# Mutating a nanobody against a bacterial HTH cro/C1-type domain-containing protein

Target, a bacterial HTH cro/C1-type domain-containing protein: MNTQPISNNIRKLRFFHGEMTQKELADKVGVTRQTIVAIESAKYAPTLLVAFRIAHAFDAPLEEVFIYNSEADAMK

Starting nanobody, numbered sequentially along the chain: QLQLVESGGGLVQAGGSLRLSCTASGSAIKMGWFRQGPGKEREFVAVITTYRGTTYYVDSVKGRFTISRDNAKNTLYLQMNSLKSEDTAVYYCAALPRGKPITLYWGKGTRVTVSS

The predicted pose of the binder on its target:
């Protein structure tokens, strides 16, 4: 069960955009592969700039890539 | 539930053309084409985004294949020109629904055979 305030569609988007690897996304965005792994697993919330760069790499609005869960956030 | 129905596959001579269609039962946000050749794993072919209509292609089909979409008909197209024997595959329409992370939707596939 995902209790993180922010979840994401990065894995599905990478698959749907040429089966892009985490390394390839990291290179496009200017972060390490480990950072993409952490973001994708929702263990680390990206900075706003990194979030927009990820959305740009997928040609998608930010809210199609990252989902805010207000219930999960409110429990904190 | 989103349903995807492909059509337009068939037998064609090398150098020839085919146009594949995929009709969606509802609004799909992102749609694309994948293919699976004999003895191979399914591979990405092309995708068109709904946000800006950006297209992406696997390198092996660039300049030969064109993905397009008719939003009024909820229909995705793949125009395949200059076909080669290595394009022989079952071609699958795929779609991502709007919103939270969920499973990709797949069509049943349409067979394309390119003969020399």
């Amino acid at each position: 069960m995902n209790t993180q305030p922010i979840s994401n569609n990065i894995r599905k988007l990478r698959f749907f955009h040429g089966e892009m690897t985490q390394k390839e996304l990291a290179d496009k965005v200017g972060v390490t592969r480990q950072t993409i792994v952490a973001i994708e697993s929702a263990k680390y919330a990206p900075t706003l700039l990194v979030a927009f760069r990820i959305a740009h790499a997928f040609d998608a609005p930010l809210e199609e890539v990252f989902i805010y869960n207000s219930e999960a956030d409110a429990m904190k | 539930q989103l349903q995807l129905v492909e059509s337009g596959g068939g037998l064609v001579q090398a150098g020839g053309s085919l146009r594949l269609s995929c009709t969606a039962s509802g609004s799909a946000i992102k749609m694309g084409w994948f293919r699976q050749g004999p003895g191979k794993e399914r591979e990405f072919v092309a995708v068109i985004t709904t946000y800006r209509g950006t297209t992406y292609y696997v390198d092996s089909v660039k300049g030969r294949f064109t993905i397009s979409r008719d939003n009024a008909k909820n229909t995705l197209y793949l125009q395949m020109n200059s076909l080669k024997s290595e394009d022989t595959a079952v071609y699958y329409c795929a779609a991502l629904p709007r919103g939270k992370p969920i499973t990709l939707y797949w069509g049943k596939g349409t067979r394309v055979t390119v003969s020399s």

All structures and binding changes described here are computed predictions, and none has been confirmed by measurement.

## p.Gly32Asp/p.Gly99Tyr

The pair p.Gly32Asp/p.Gly99Tyr is expected to leave binding about as it is. The starting nanobody therefore remains the reference, the best design so far and the one on which each variant is built.

Two binder glycines acquire side chains, one acidic and one aromatic. The nanobody cannot be placed reliably on the target before or after the change, so there are no contacts to interpret.

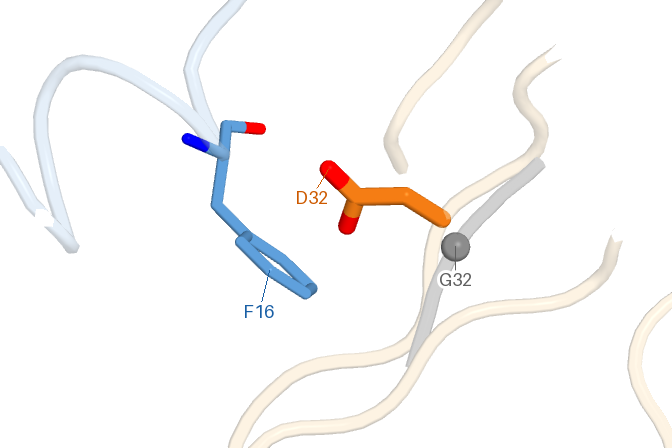
The p.Gly32Asp site near target Phe16, with the old residue in gray, the new side chain in orange and the target in blue. Only one of the repeated predictions is pictured each time, with dashes for its possible hydrogen bonds; the discussion ignores those that don't recur across predictions.

## p.Tyr56Thr

The predicted effect of p.Tyr56Thr on affinity is negligible, and the mutation is dropped. Threonine keeps a hydroxyl but gives up the aromatic ring. The binding mode remains uncertain, so this tie says little about what the ring could contribute to a formed interface.

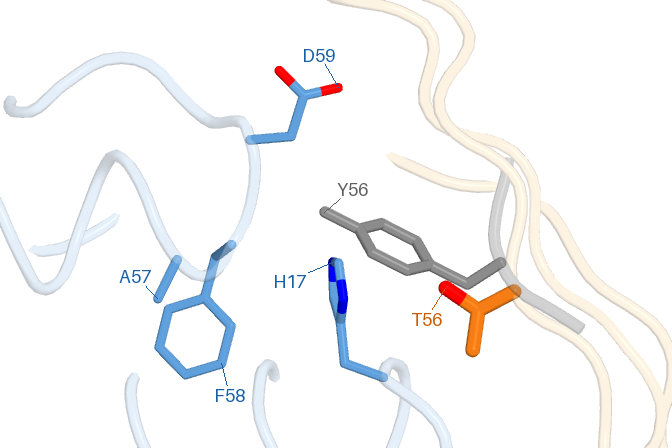
The p.Tyr56Thr site with target His17, Ala57, Phe58 and Asp59.

## p.Pro101Glu

Computationally, the binder carrying p.Pro101Glu binds comparably to the reference, which stays unchanged. The mutation replaces a rigid proline in CDR3, the nanobody's third recognition loop, with a flexible acidic residue. Again, neither version has a dependable orientation on the target.

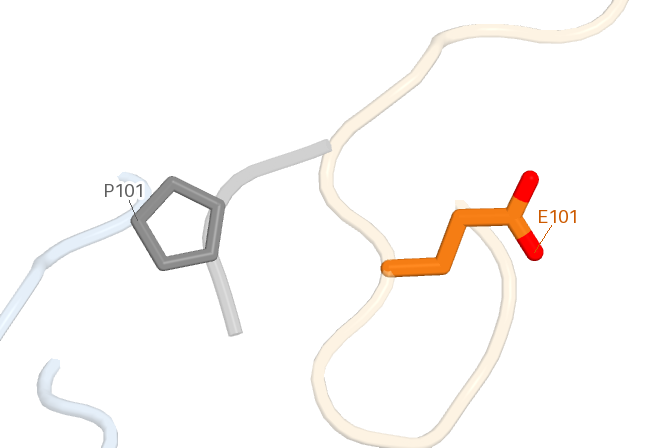
The p.Pro101Glu site, with the old binder superimposed on the new pose and no target residue close enough to draw.

## p.Tyr51Asn

Our model suggests that p.Tyr51Asn does not appreciably affect recognition of the target, and the binder keeps Tyr51. A small amide replaces a large ring in CDR2, but the complex is still poorly defined. A tie between two such complexes cannot show that a residue is dispensable.

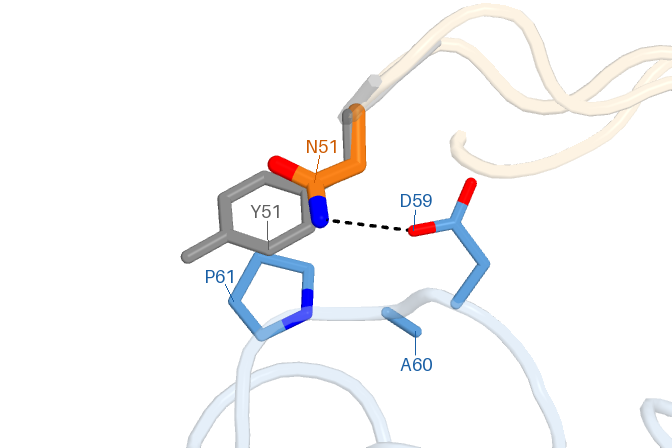
The p.Tyr51Asn site beside target Asp59, Ala60 and Pro61.

## p.Lys30Gln

For p.Lys30Gln, the affinity prediction is an improvement over the reference, and this variant becomes the new reference.

Where the lysine version had no reliable placement, the nanobody now adopts a defined one. Binder Gln30, in CDR1, rests against target Phe16 and His17, and hydrogen bonds to His17 and to the backbone of target Phe58. A neutral amide can both donate and accept hydrogen bonds, and it is less costly to shield from water than a charged lysine. That plausibly suits this partly aromatic, partly polar site.

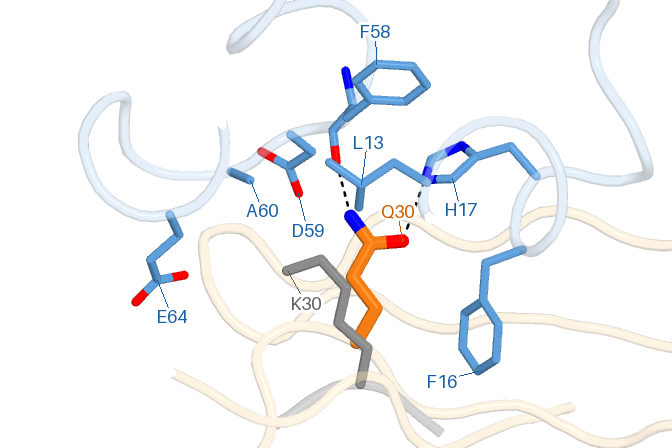
The p.Lys30Gln site among target Leu13, Phe16, His17, Phe58 and Glu64.

## p.Val47Glu/p.Thr49Tyr/p.Tyr51Glu

The combination p.Val47Glu/p.Thr49Tyr/p.Tyr51Glu is expected to weaken binding greatly, and it is discarded.

In the reference, binder Val47 touches target Phe16, binder Thr49 hydrogen bonds to target Asp59, and binder Tyr51 lies across target Asp59, Ala60 and Pro61. The variant loses its defined binding mode altogether. Each mutation offers a possible cause: Glu47 puts a charge against a hydrophobic ring, Tyr49 adds bulk where a small hydroxyl residue fitted, and Glu51 may repel the target's aspartate. Their shares of the loss cannot be separated.

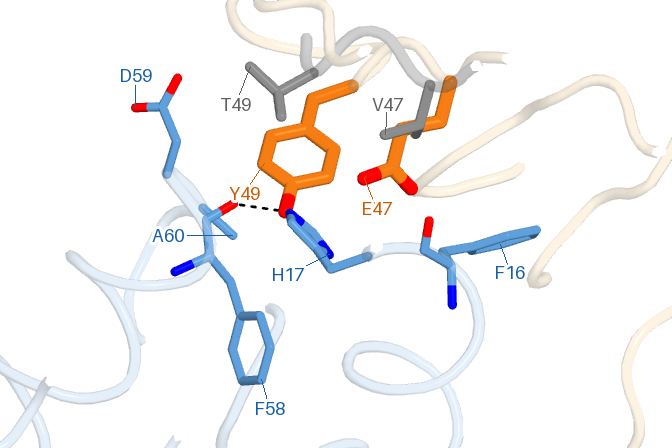
The p.Val47Glu/p.Thr49Tyr sites with target Phe16, His17, Phe58, Asp59 and Ala60.

## p.Gln30Met/p.Met31Tyr

No appreciable effect on affinity is expected from p.Gln30Met/p.Met31Tyr, so the reference keeps Gln30 and Met31.

Binder Met30 lacks glutamine's hydrogen bonds but nestles against target Leu13, Phe16, His17 and Phe58. Binder position 31 only grazes target Phe16 with either side chain. Broader nonpolar contact may compensate for the lost polar bonds, which suggests that position 30 accepts more than one long, uncharged residue.

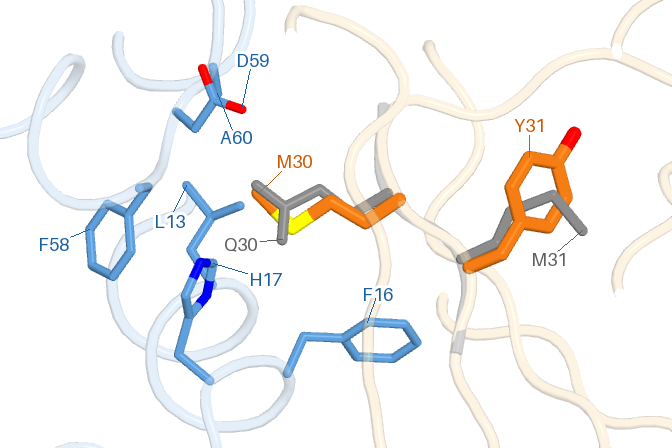
The p.Gln30Met/p.Met31Tyr sites with target Leu13, Phe16, His17 and Phe58.

## p.Ile102Gln

In the computed comparison, the binder carrying p.Ile102Gln binds about as well as the reference, and the mutation is not retained.

Both residues hydrogen bond through their backbone to target Lys12. Such a bond needs no particular side chain, which may explain the tolerance. Binder Phe44 also gains contact with target Phe16, without a net benefit.

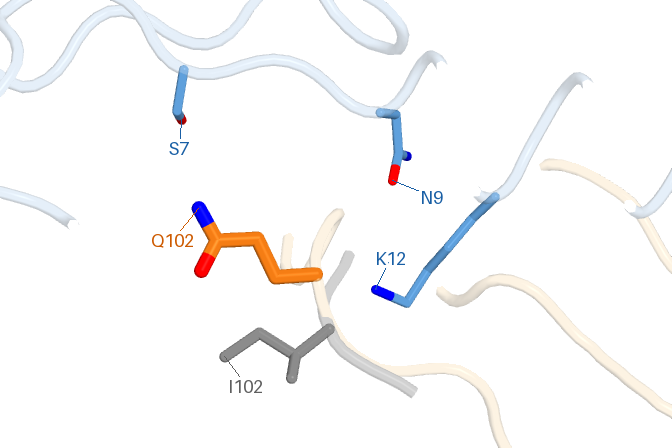
The p.Ile102Gln site near target Ser7, Asn9 and Lys12.

## p.Thr54Ser

Our model suggests that p.Thr54Ser enhances recognition of the target, and Ser54 joins Gln30 in the reference.

Serine is threonine without its methyl group, and both engage target Asp59 through close contact and through backbone and side-chain hydrogen bonds. The local contacts therefore do not explain the gain. Elsewhere, the backbone of binder Ile102 forms a new hydrogen bond to target Asn9, perhaps reflecting a small shift in how the nanobody sits.

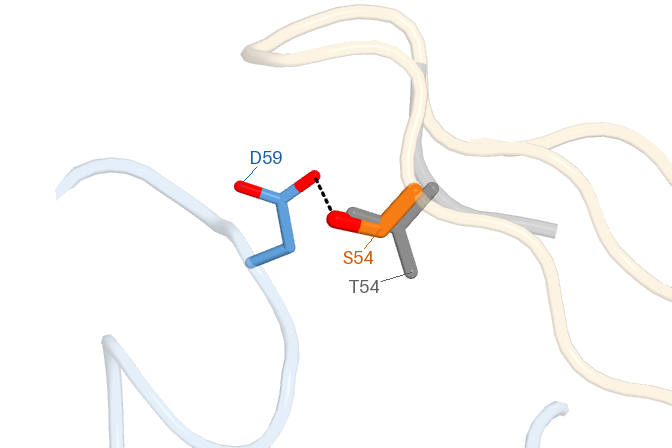
The p.Thr54Ser site beside target Asp59.

## p.Lys100Phe

For p.Lys100Phe, predicted affinity shows no real departure from the reference, which keeps Lys100.

The binder's lysine leans on target Ile67. Phenylalanine preserves that contact and extends to target Ser7 and Asn8, while the backbone of binder Gly99 gains a hydrogen bond to target Asn9. A wider footprint does not automatically make a better design.

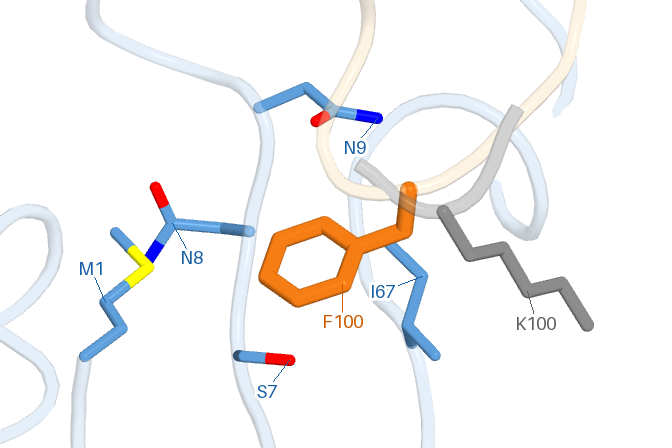
The p.Lys100Phe site with target Met1, Ser7, Asn8, Asn9 and Ile67.

## p.Gln30Val/p.Lys100Tyr

The pair p.Gln30Val/p.Lys100Tyr is expected to weaken binding, and neither mutation is kept.

Binder Val30 touches only target Phe16, losing glutamine's links to target His17 and Phe58. Binder Tyr100 reaches the same residues that phenylalanine did. Elsewhere, binder Leu96 gains contact with target Lys12 and Leu13, and the backbone bond to target Asn9 passes from binder Ile102 to Gly99.

Since an aromatic residue was tolerated at position 100, valine is the likelier cause, although this variant does not isolate it. Short and branched, it offers neither the hydrogen bonds of glutamine nor the reach of methionine.

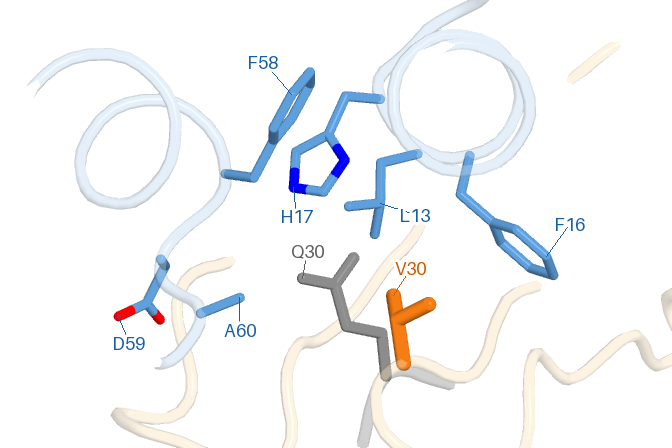
The p.Gln30Val site with target Leu13, Phe16, His17 and Phe58.

## p.Pro97Lys/p.Ile102Leu

The predicted effect of p.Pro97Lys/p.Ile102Leu on affinity is beneficial, and both mutations enter the reference.

Binder position 97 makes no persistent target contact as proline or lysine. Binder Leu102 retains the backbone bonds to target Asn9 and Lys12 and still lies against Asn9 and Leu13, though no longer against Lys12. These contacts do not account for the improvement. Removing the proline or moving the side-chain branch might let CDR3 settle more comfortably, but neither mutation can be credited alone.

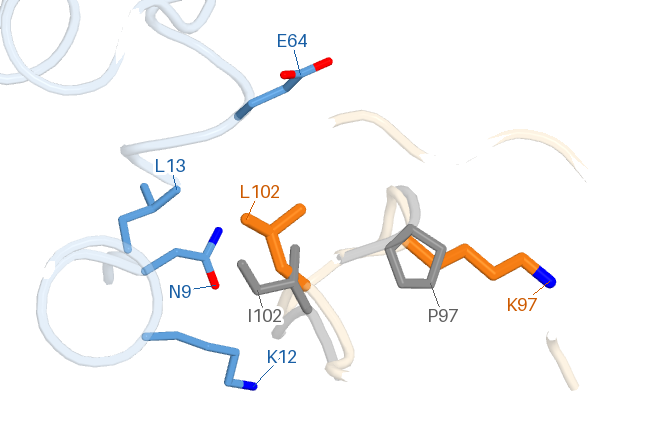
The p.Pro97Lys/p.Ile102Leu sites with target Asn9, Lys12, Leu13 and Glu64.

## p.Val47Leu/p.Arg52Asn/p.Ala95Tyr

Computationally, the binder carrying p.Val47Leu/p.Arg52Asn/p.Ala95Tyr binds comparably to the reference, and the variant is set aside.

Binder Leu47 keeps a hydrophobic contact with target Phe16 and also reaches His17. Binder Asn52 replaces arginine's salt bridge to target Asp59 with a hydrogen bond, while preserving the backbone bond. Binder position 95 only brushes target Phe16 either way, and binder Arg98 gains packing against target Glu64. The salt bridge appears replaceable, though the accompanying mutations could be masking a cost.

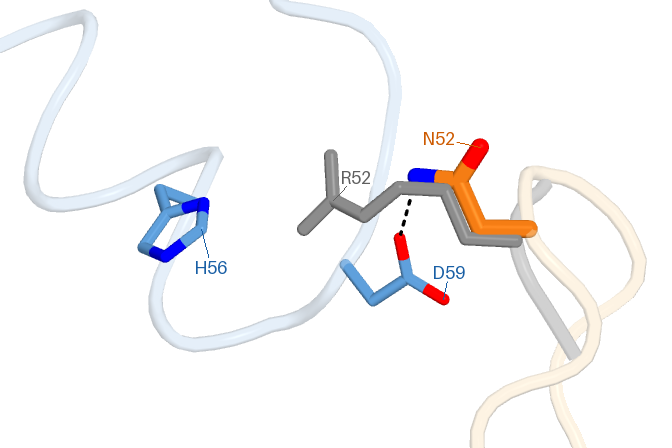
The p.Arg52Asn site with target His56 and Asp59.

## p.Ile29Ala/p.Arg98Leu/p.Thr103Gln

Our model suggests that p.Ile29Ala/p.Arg98Leu/p.Thr103Gln improves recognition of the target, and all three mutations are carried forward.

The changes center on target Glu64. Binder Ala29 still touches it, and binder Leu98 offers nonpolar contact in place of arginine's salt bridge. Binder Leu102 now reaches it too, and binder Gln30 gains a hydrogen bond to it while giving up packing against target His17. Binder position 103 goes from skimming target Lys12 to having no stable contact.

Smaller side chains at 29 and 98 may let their neighbors close around the glutamate. Whichever mutation is responsible, a design can improve while losing a salt bridge.

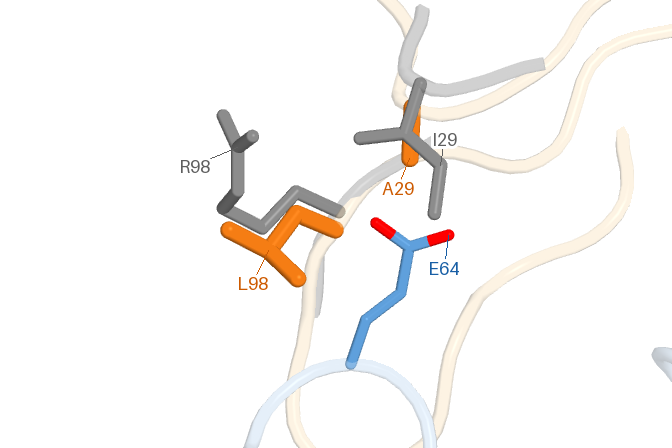
The p.Ile29Ala/p.Arg98Leu sites around target Glu64.

## p.Pro101Glu in the current reference

For p.Pro101Glu, now made within a defined interface, the affinity prediction is essentially level with the reference. Pro101 stays.

The binder's proline makes only glancing contact with target Asn9 and Ile67. Glutamate also brushes target Lys12 but forms no salt bridge with it, and binder Lys100 loses contact with target Ile67. Placing opposite charges near each other brings no evident reward here.

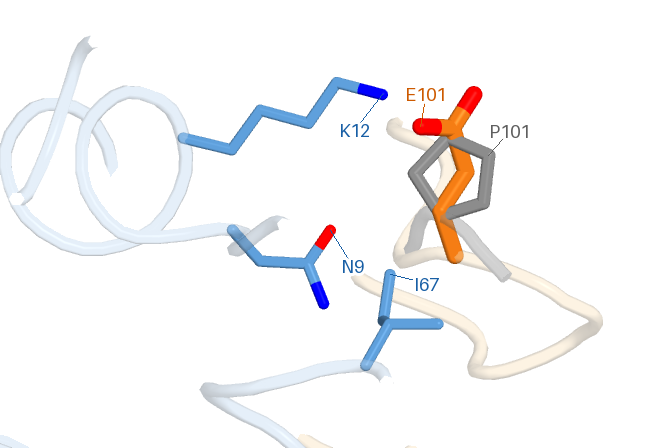
The p.Pro101Glu site with target Asn9, Lys12 and Ile67.

## p.Gly99Glu

The mutation p.Gly99Glu is expected to leave binding largely unchanged, and it is not adopted. Neither residue holds a lasting contact with the target, so the added carboxylate probably stays in solvent. Binder Lys100 again parts from target Ile67 without a clear penalty, suggesting that this contact is peripheral.

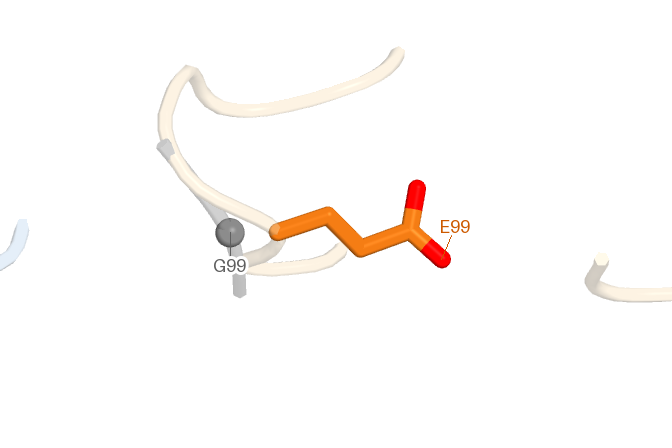
The p.Gly99Glu site, with no target residue near enough to draw.

## p.Leu96Trp

The predicted effect of p.Leu96Trp on affinity is strongly detrimental, and the reference keeps Leu96.

The binder's leucine fits against target Lys12 and Phe16. Tryptophan touches both and adds target Leu13, but losses appear elsewhere. Target Glu64 loses its contact with binder Ala29 and its hydrogen bond with binder Gln30, while binder Tyr51 separates from target Ala60. The bulky indole probably acts as a wedge, gaining local contact while prying apart other parts of the interface.

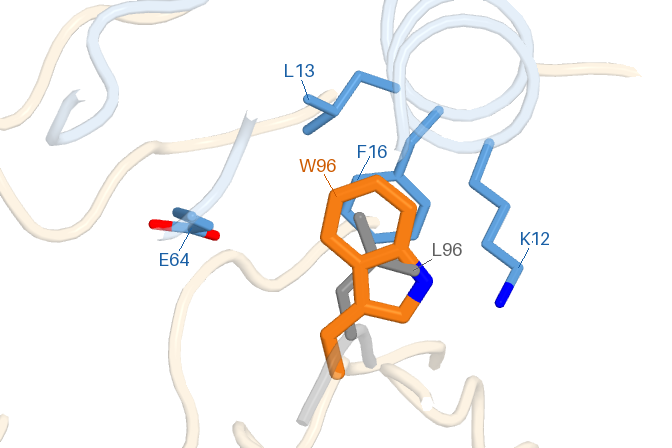
The p.Leu96Trp site with target Lys12, Leu13, Phe16 and Glu64.

## p.Thr50Asn

By computation, the binder carrying p.Thr50Asn binds much like the reference, which is retained. Although binder Thr49 and Tyr51 both engage target Asp59, the residue between them makes no consistent contact as threonine or asparagine. That probably explains why this polar exchange matters so little.

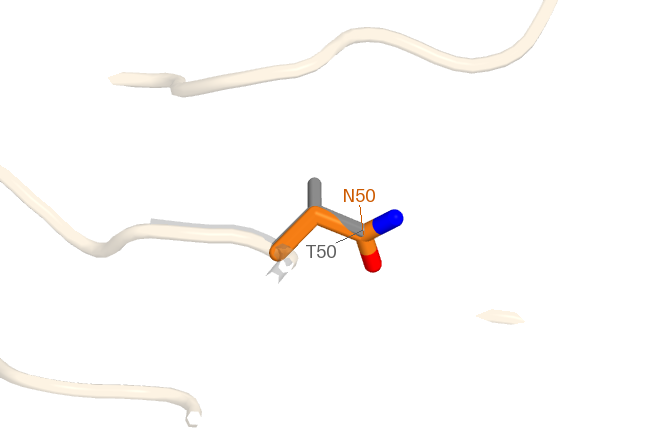
The p.Thr50Asn site, with no target residue within drawing range.

## The final design

The best design overall carries p.Ile29Ala/p.Lys30Gln/p.Thr54Ser/p.Pro97Lys/p.Arg98Leu/p.Ile102Leu/p.Thr103Gln. It is predicted to bind far better than the starting nanobody, and its interface is modelled with confidence.

Final sequence: QLQLVESGGGLVQAGGSLRLSCTASGSAAQMGWFRQGPGKEREFVAVITTYRGSTYYVDSVKGRFTISRDNAKNTLYLQMNSLKSEDTAVYYCAALKLGKPLQLYWGKGTRVTVSS

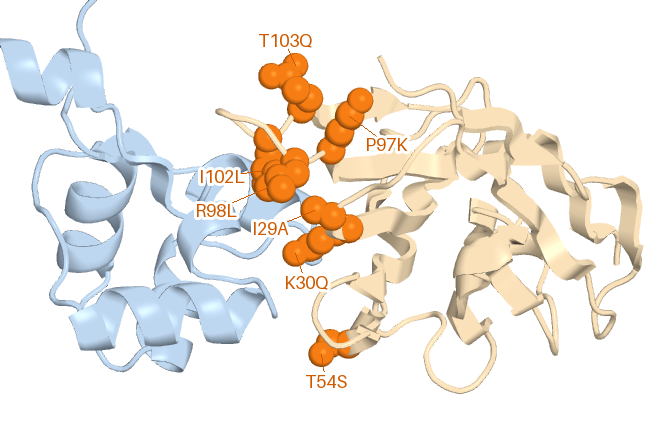
The whole final complex, with the target in pale blue, the binder in pale orange and the side chains that differ from the start as orange spheres.

## What this target wants from a binder

The predictions favor a long, uncharged side chain at binder position 30. Glutamine rests on target Phe16 and hydrogen bonds to target His17, Glu64 and the Phe58 backbone. Methionine appears tolerable, whereas designs with lysine or valine fare worse.

They also favor a hydrophobic cover for the target's aromatic pair, Phe15 and Phe16, supplied by binder Phe34, Phe44, Val47, Ala94, Leu96, Leu104 and Trp106. Target Asp59 is met by hydrogen-bonding partners: binder Thr49, Arg52 and Ser54, with serine preferred to threonine at 54. Beside them, binder Tyr51 covers target Asp59 through Pro61.

Around target Glu64, the favored combination includes compact, nonpolar Ala29 and Leu98 on the binder. Binder Leu102 touches the same glutamate and ties CDR3 to target Asn9 and Lys12 through its backbone.

The predictions argue against tryptophan at binder position 96, and against combining acidic residues at 47 and 51 with a bulky ring at 49. The substitutions tried at 50, 99, 100 and 101 offer no predicted gain. Overall, the predictions favor side chains sized so that the binder can meet target Phe16, Asp59 and Glu64 at the same time.